Tuning a minibinder to the edge strand of a VOC family protein

The target is a protein of the vicinal oxygen chelate (VOC) family from Actinomadura, and the sequence used here may represent one domain of it.

Target sequence: MPDLHGINHVTLSTTDLDRLVAYYTDLLGARLAFERAATPPDPRVAVLDVGENDHLMIVETATAPTTGLDPLSRAGWGLRVGTYEELHEVRERILGSGNPVAEIETLPTQWTMTARDPDGRPVDIRAHRPRR

The site centers on a strand running from target Arg31 to Arg36, where hydrophobic Leu32, Ala33 and Phe34 lie among charged residues. A loop bearing Ala37, Ala38, Thr39, Asp42 and Arg44 follows, and Leu17, Asp18 and Val21 form a helical flank. The starting minibinder has 85 residues. It pairs its first strand with the target strand, sets its second helix alongside, and meets the target loop with a loop of its own.

Starting binder: GIPEIVERLENERLSEAEVRRLARELLRLAAAEVQREHPDAKPPELWVELDEKKRVLTITVTATLVEGGEQRKIELHNVKAPLAN

Nothing here is measured: the structures are computed, and each effect on binding is a judgment drawn from the modelled interface. Every mutation is made in the binder, on the running best, which is at first the starting design.

1. E16Q+L46N yields a binder predicted to grip the target far less firmly than the running best. Binder Glu16, in the second helix, forms a salt bridge with target Arg31, while binder Leu46, in the first strand, packs against target Glu35 and shares a backbone hydrogen bond with it. The variant has no reliably modelled pose. It gives up both a charge and a hydrophobic side chain, and the two effects cannot be separated.

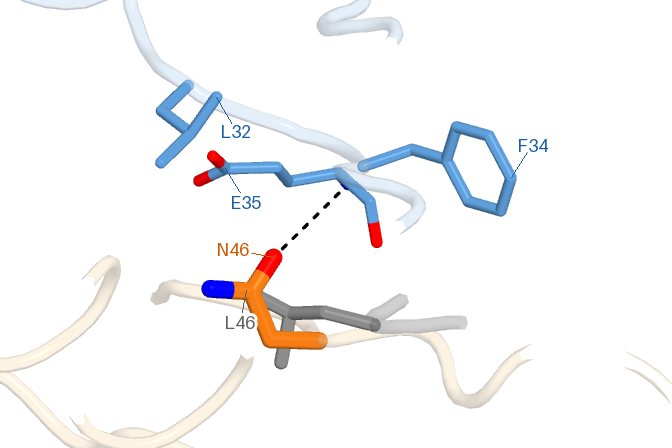
L46N is shown near target Leu32, Phe34 and Glu35, with the old side chain gray, the new one orange and target residues blue. Here and below, any dashes link polar atoms that lie close in one sampled model; the description keeps to bonds found in a majority of the models.

2. Variant V48P behaves in the model as a compromised binder. Val48, in the first strand, packs against target Ala33 and pairs with its backbone. Proline touches Leu32 and Ala33 but loses the hydrogen bond, and binder Arg20 stops packing against target Arg31. Proline has no amide hydrogen to donate, which probably explains the poorer strand pairing.

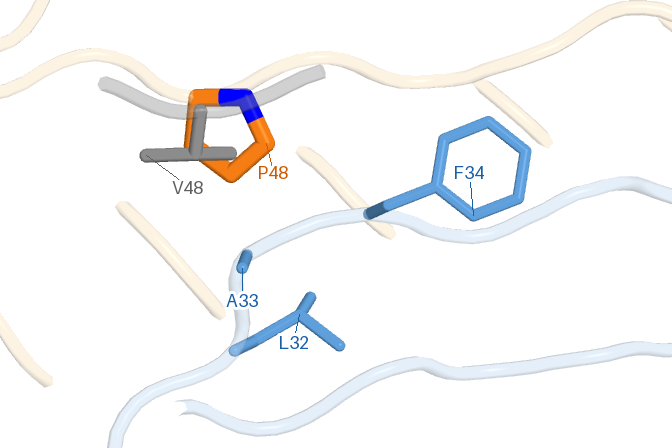
V48P is shown beside target Leu32, Ala33 and Phe34.

3. In terms of predicted binding, R24E is a large step backward. From the second helix, Arg24 forms salt bridges with target Asp18 and Glu35 and packs against Leu32, although it also lies near the positive Arg44. With glutamate there is no dependable pose, presumably because a negative charge now faces two carboxylates.

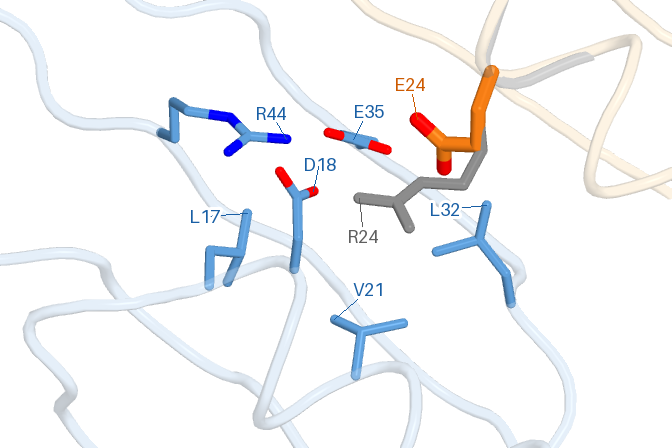
R24E, overlaid on the earlier pose, is shown among target Asp18, Leu32, Glu35 and Arg44.

4. For L46Y, computed binding to the target is much lower. The model no longer places the binder with confidence, so nothing can be said of what replaces the contacts between Leu46 and target Glu35. A bulky, rigid ring may fit poorly where the two strands meet.

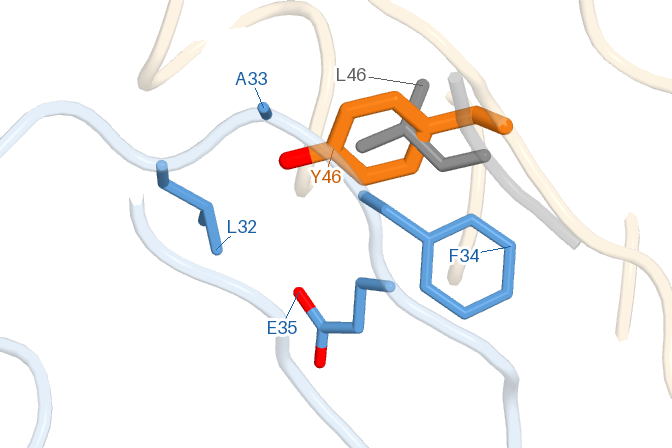
L46Y is shown against target Leu32, Ala33, Phe34 and Glu35.

5. The model indicates that R24L greatly weakens the interface, leaving the pose uncertain. Leucine could in principle pack against target Leu32, but it cannot form salt bridges with Asp18 and Glu35. Since a neutral residue fares badly as well as an acidic one, the positive charge of binder Arg24 appears to matter in its own right.

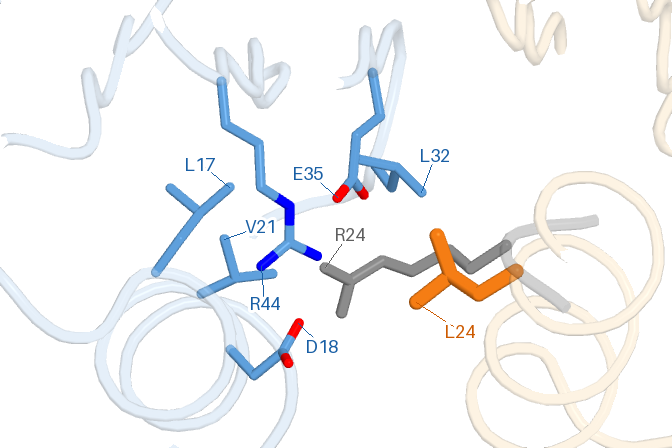
R24L is shown among target Asp18, Val21, Leu32 and Glu35.

6. P43K+V48R gives a binder expected to hold the target far more loosely. Pro43, in the binder loop, rests against target Arg36, Ala37, Thr39 and Asp42, whereas lysine only grazes Arg36 and Thr39. Binder Arg48 keeps the backbone bond to Ala33, packs against Leu32 and Ala33, and adds a salt bridge to Glu35. Binder Arg20 also shifts away from target Arg31 toward Thr25 and Asp26. Lost loop packing may outweigh the new salt bridges, but neither mutation is tested alone.

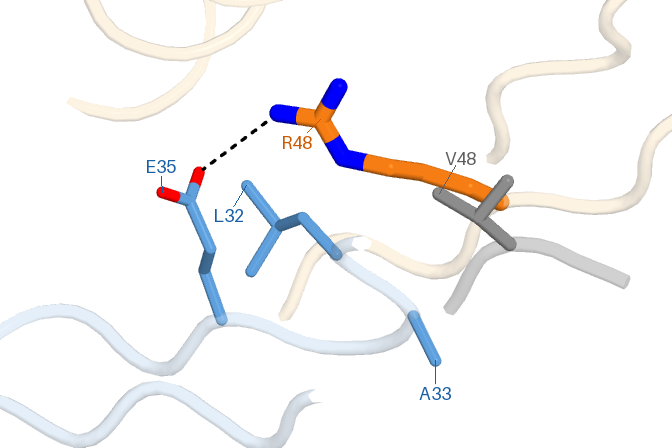
V48R is shown beside target Leu32, Ala33 and Glu35.

7. Variant L46G is modelled as a severely compromised binder, without a trustworthy pose. Glycine removes the side chain that packs against target Glu35 and makes the strand more flexible. Together with the tyrosine result, this suggests that position 46 needs a side chain of particular size and shape.

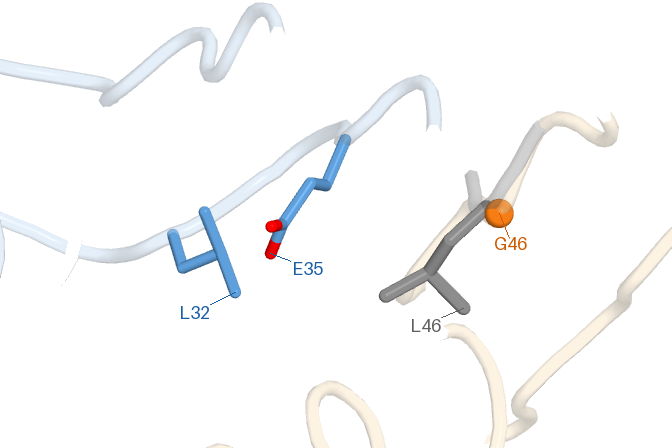
L46G is shown near target Leu32 and Glu35.

8. In terms of predicted binding, R20V is an improvement over the running best. Arg20, in the second helix, donates a hydrogen bond to the backbone of target Leu32, but it also presses against the similarly charged Arg31. Valine simply packs against Leu32. Relief of repulsion and a hydrophobic contact apparently repay the lost hydrogen bond. R20V is carried forward.

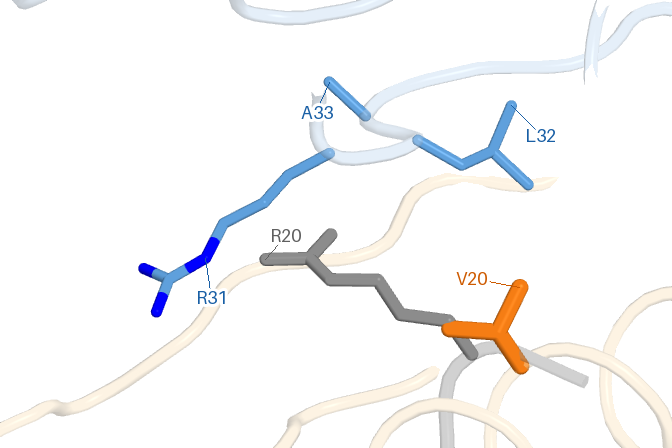
R20V is shown beside target Arg31, Leu32 and Ala33.

9. For P43W+W47F, predicted binding is higher. Binder Trp43 gives up proline's broad packing on the target loop but keeps the contact with Arg36, hydrogen bonds to Asp42 and bonds through its backbone to Thr39. In the first strand, Phe47 packs against target Phe34 as tryptophan did. Binder Pro44 gains packing against Ala37, and binder Glu45 gains a salt bridge to Arg36. The region seems to seat better, though credit cannot be assigned to either mutation. Both join R20V in the running best.

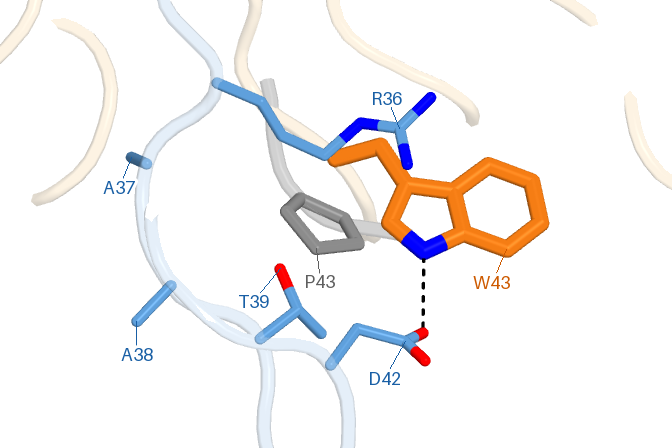
P43W is shown against target Arg36, Ala37, Thr39 and Asp42.

10. According to the model, L27K weakens the interface sharply. Leu27, in the second helix, packs against target Glu35. Lysine might seem a natural partner for that acid, yet no convincing pose emerges. The position probably calls for compact hydrophobic packing, with binder Arg24 already supplying the countercharge.

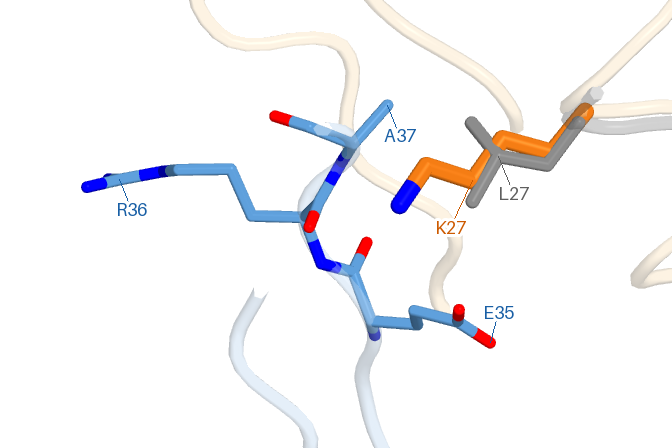
L27K, overlaid on the earlier pose, is shown near target Glu35, Arg36 and Ala37.

11. E45K+E52R yields a binder with a far weaker predicted grip. In the running best, strand residue Glu45 packs against target Phe34 and Arg36 and forms a salt bridge with the latter, while loop residue Glu52 pairs with target Arg31. Lys45 turns to target Asp42 instead, and Arg52 lies against Arg31, like charge to like. The binder slides, so that its Leu46 and Val48 form backbone bonds with target Ala37 and Glu35, and its Trp43 loses its contacts. Both reversals oppose target arginines, so either could contribute.

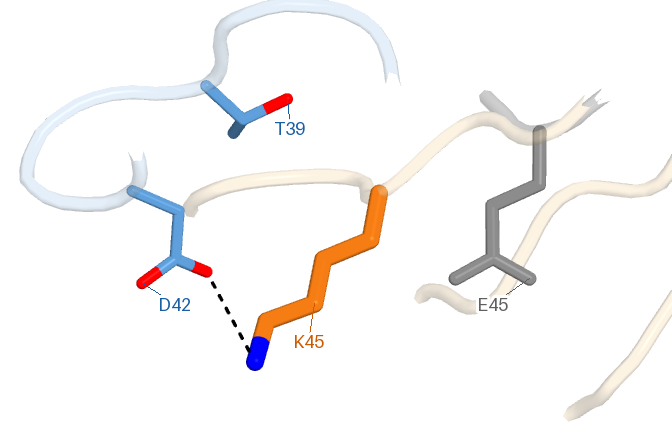
E45K is shown near target Thr39 and Asp42, with the old binder overlaid on the new pose.

12. Variant K42R behaves computationally as roughly the equal of the running best. Lys42, in the binder loop, packs against target Thr39, which arginine only brushes. The charge is preserved and the contact seems peripheral. Lysine is retained.

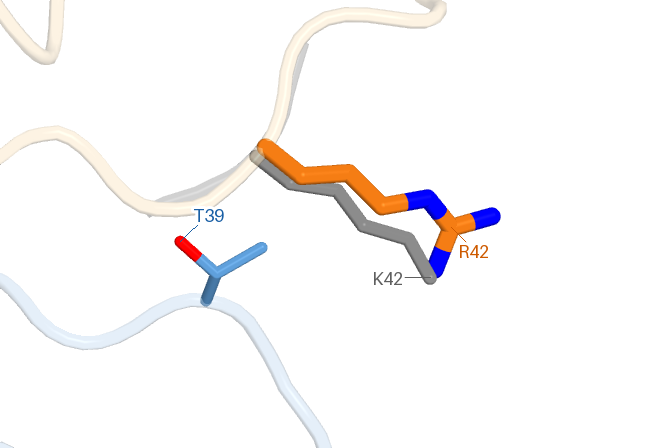
K42R is shown beside target Thr39.

13. As modelled, L27F is a step backward in binding. Phenylalanine extends leucine's contact with target Glu35 to Arg36 and Ala37, and binder Gln35 gains a hydrogen bond to the backbone of target Ala38. These added contacts do not explain the decline. The ring may strain the fit, although it is tolerated better than lysine.

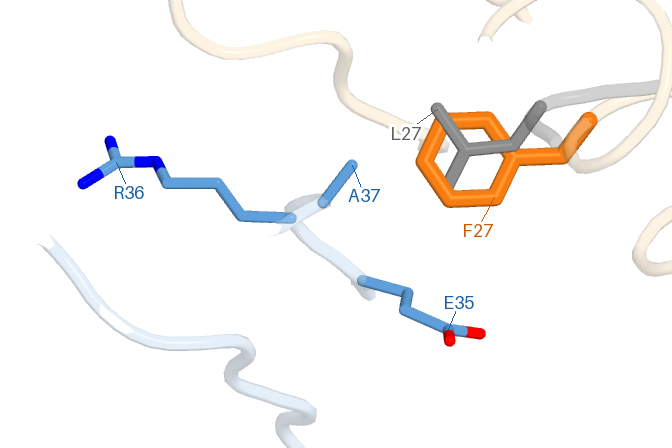
L27F is shown against target Glu35, Arg36 and Ala37.

14. For W43Y, expected binding is about steady. Tyrosine keeps the packing against target Arg36 but loses the hydrogen bonds to Thr39 and Asp42. Those bonds therefore appear dispensable, and an aromatic face against the arginine may suffice. The running best keeps tryptophan.

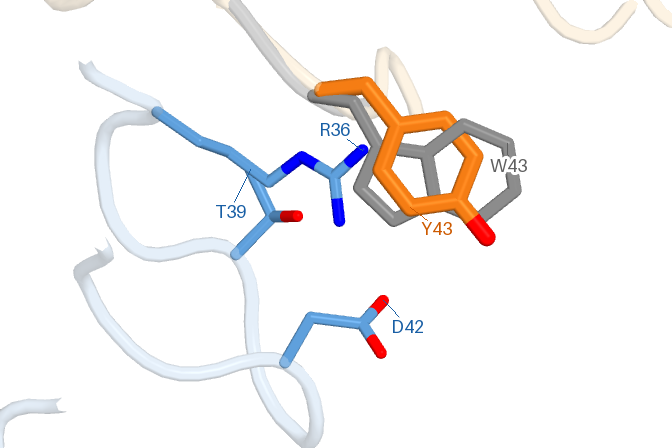
W43Y is shown near target Arg36, Thr39 and Asp42.

15. The model indicates that A41I+E45D greatly weakens the interface. Binder Ala41, in the loop, only skims target Thr39, and isoleucine makes no lasting contact. Asp45 loses the packing against Phe34 and the salt bridge to Arg36, remaining in faint contact with Arg36 and Thr39. The strand slips as in variant 11, and binder Trp43 again loses its contacts. Both variants alter Glu45, which suggests that it holds the strands in register, although neither isolates it.

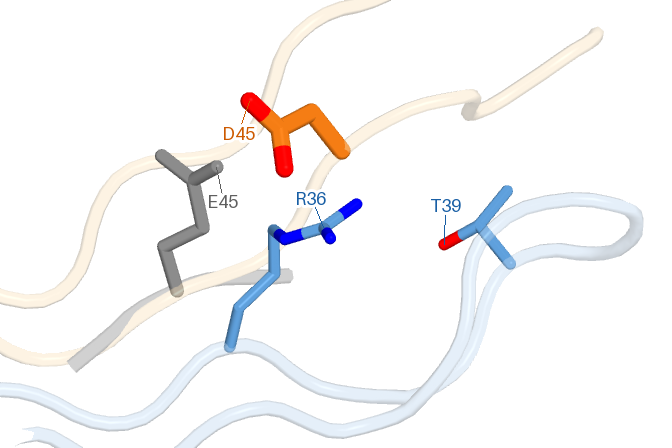
E45D is shown near target Arg36 and Thr39, with the old binder overlaid on the new pose.

16. E16D produces a binder predicted to grip far less firmly, with no well-defined pose. Aspartate keeps the charge of Glu16 but is one methylene group shorter. The salt bridge to target Arg31 probably depends on reach as well as charge.

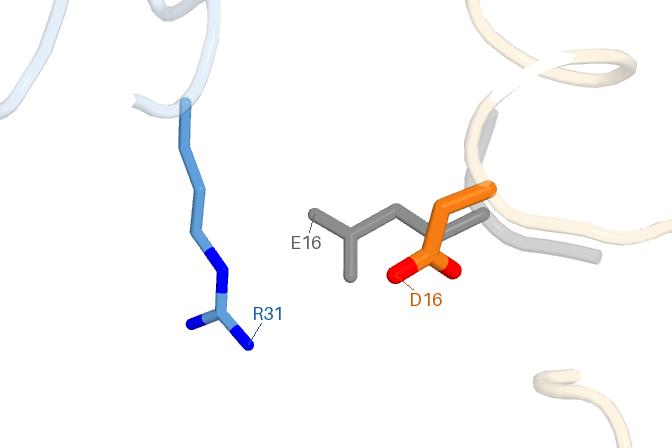
E16D, overlaid on the earlier pose, is shown near target Arg31.

17. Variant L46Y, now built on R20V+P43W+W47F, behaves in the model as a badly compromised binder. This time a pose is retained: Tyr46 keeps the backbone bond and packing with target Glu35 and also touches Phe34. Binder Val48, however, stops packing against target Ala33, suggesting that the larger ring disturbs the fit farther along the strand.

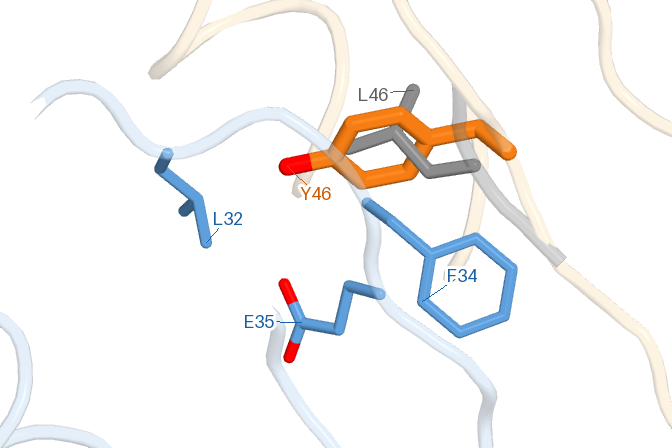
L46Y is shown against target Leu32, Phe34 and Glu35.

The best design overall is variant 9, which carries R20V+P43W+W47F. It is predicted to bind far better than the starting design, and its interface is modelled with confidence.

Final binder: GIPEIVERLENERLSEAEVVRLARELLRLAAAEVQREHPDAKWPELFVELDEKKRVLTITVTATLVEGGEQRKIELHNVKAPLAN

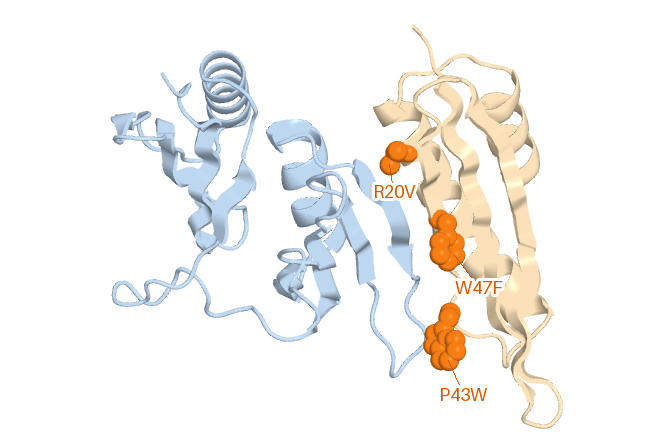
The final complex is shown with the target pale blue, the binder pale orange and the side chains that differ from the start as orange spheres.

The predictions favor a binder that pairs a strand with the target's edge, bonding the backbones of binder Pro44, Leu46 and Val48 to target Ala37, Glu35 and Ala33. Leucine suits position 46, where tyrosine and glycine fare poorly, and proline is best avoided at 48. Aromatic side chains fit at 47, against target Phe34, and at 43, against target Arg36, where tryptophan and tyrosine serve about equally.

Around this strand, the predictions favor complementary charges of sufficient length: binder Arg24 for target Asp18 and Glu35, and binder Glu16 for target Arg31. Glutamates at 45 and 52, facing target Arg36 and Arg31, also appear worth keeping, though they are changed only alongside other mutations. The helix prefers modest hydrophobic residues, with Val20 against target Leu32 and Leu27 against target Glu35, while position 42 accepts lysine or arginine. The modelled interface argues against positive charge beside target Arg31, shortened acidic side chains, and added bulk at binder positions 27 and 46, even when that bulk brings more contacts.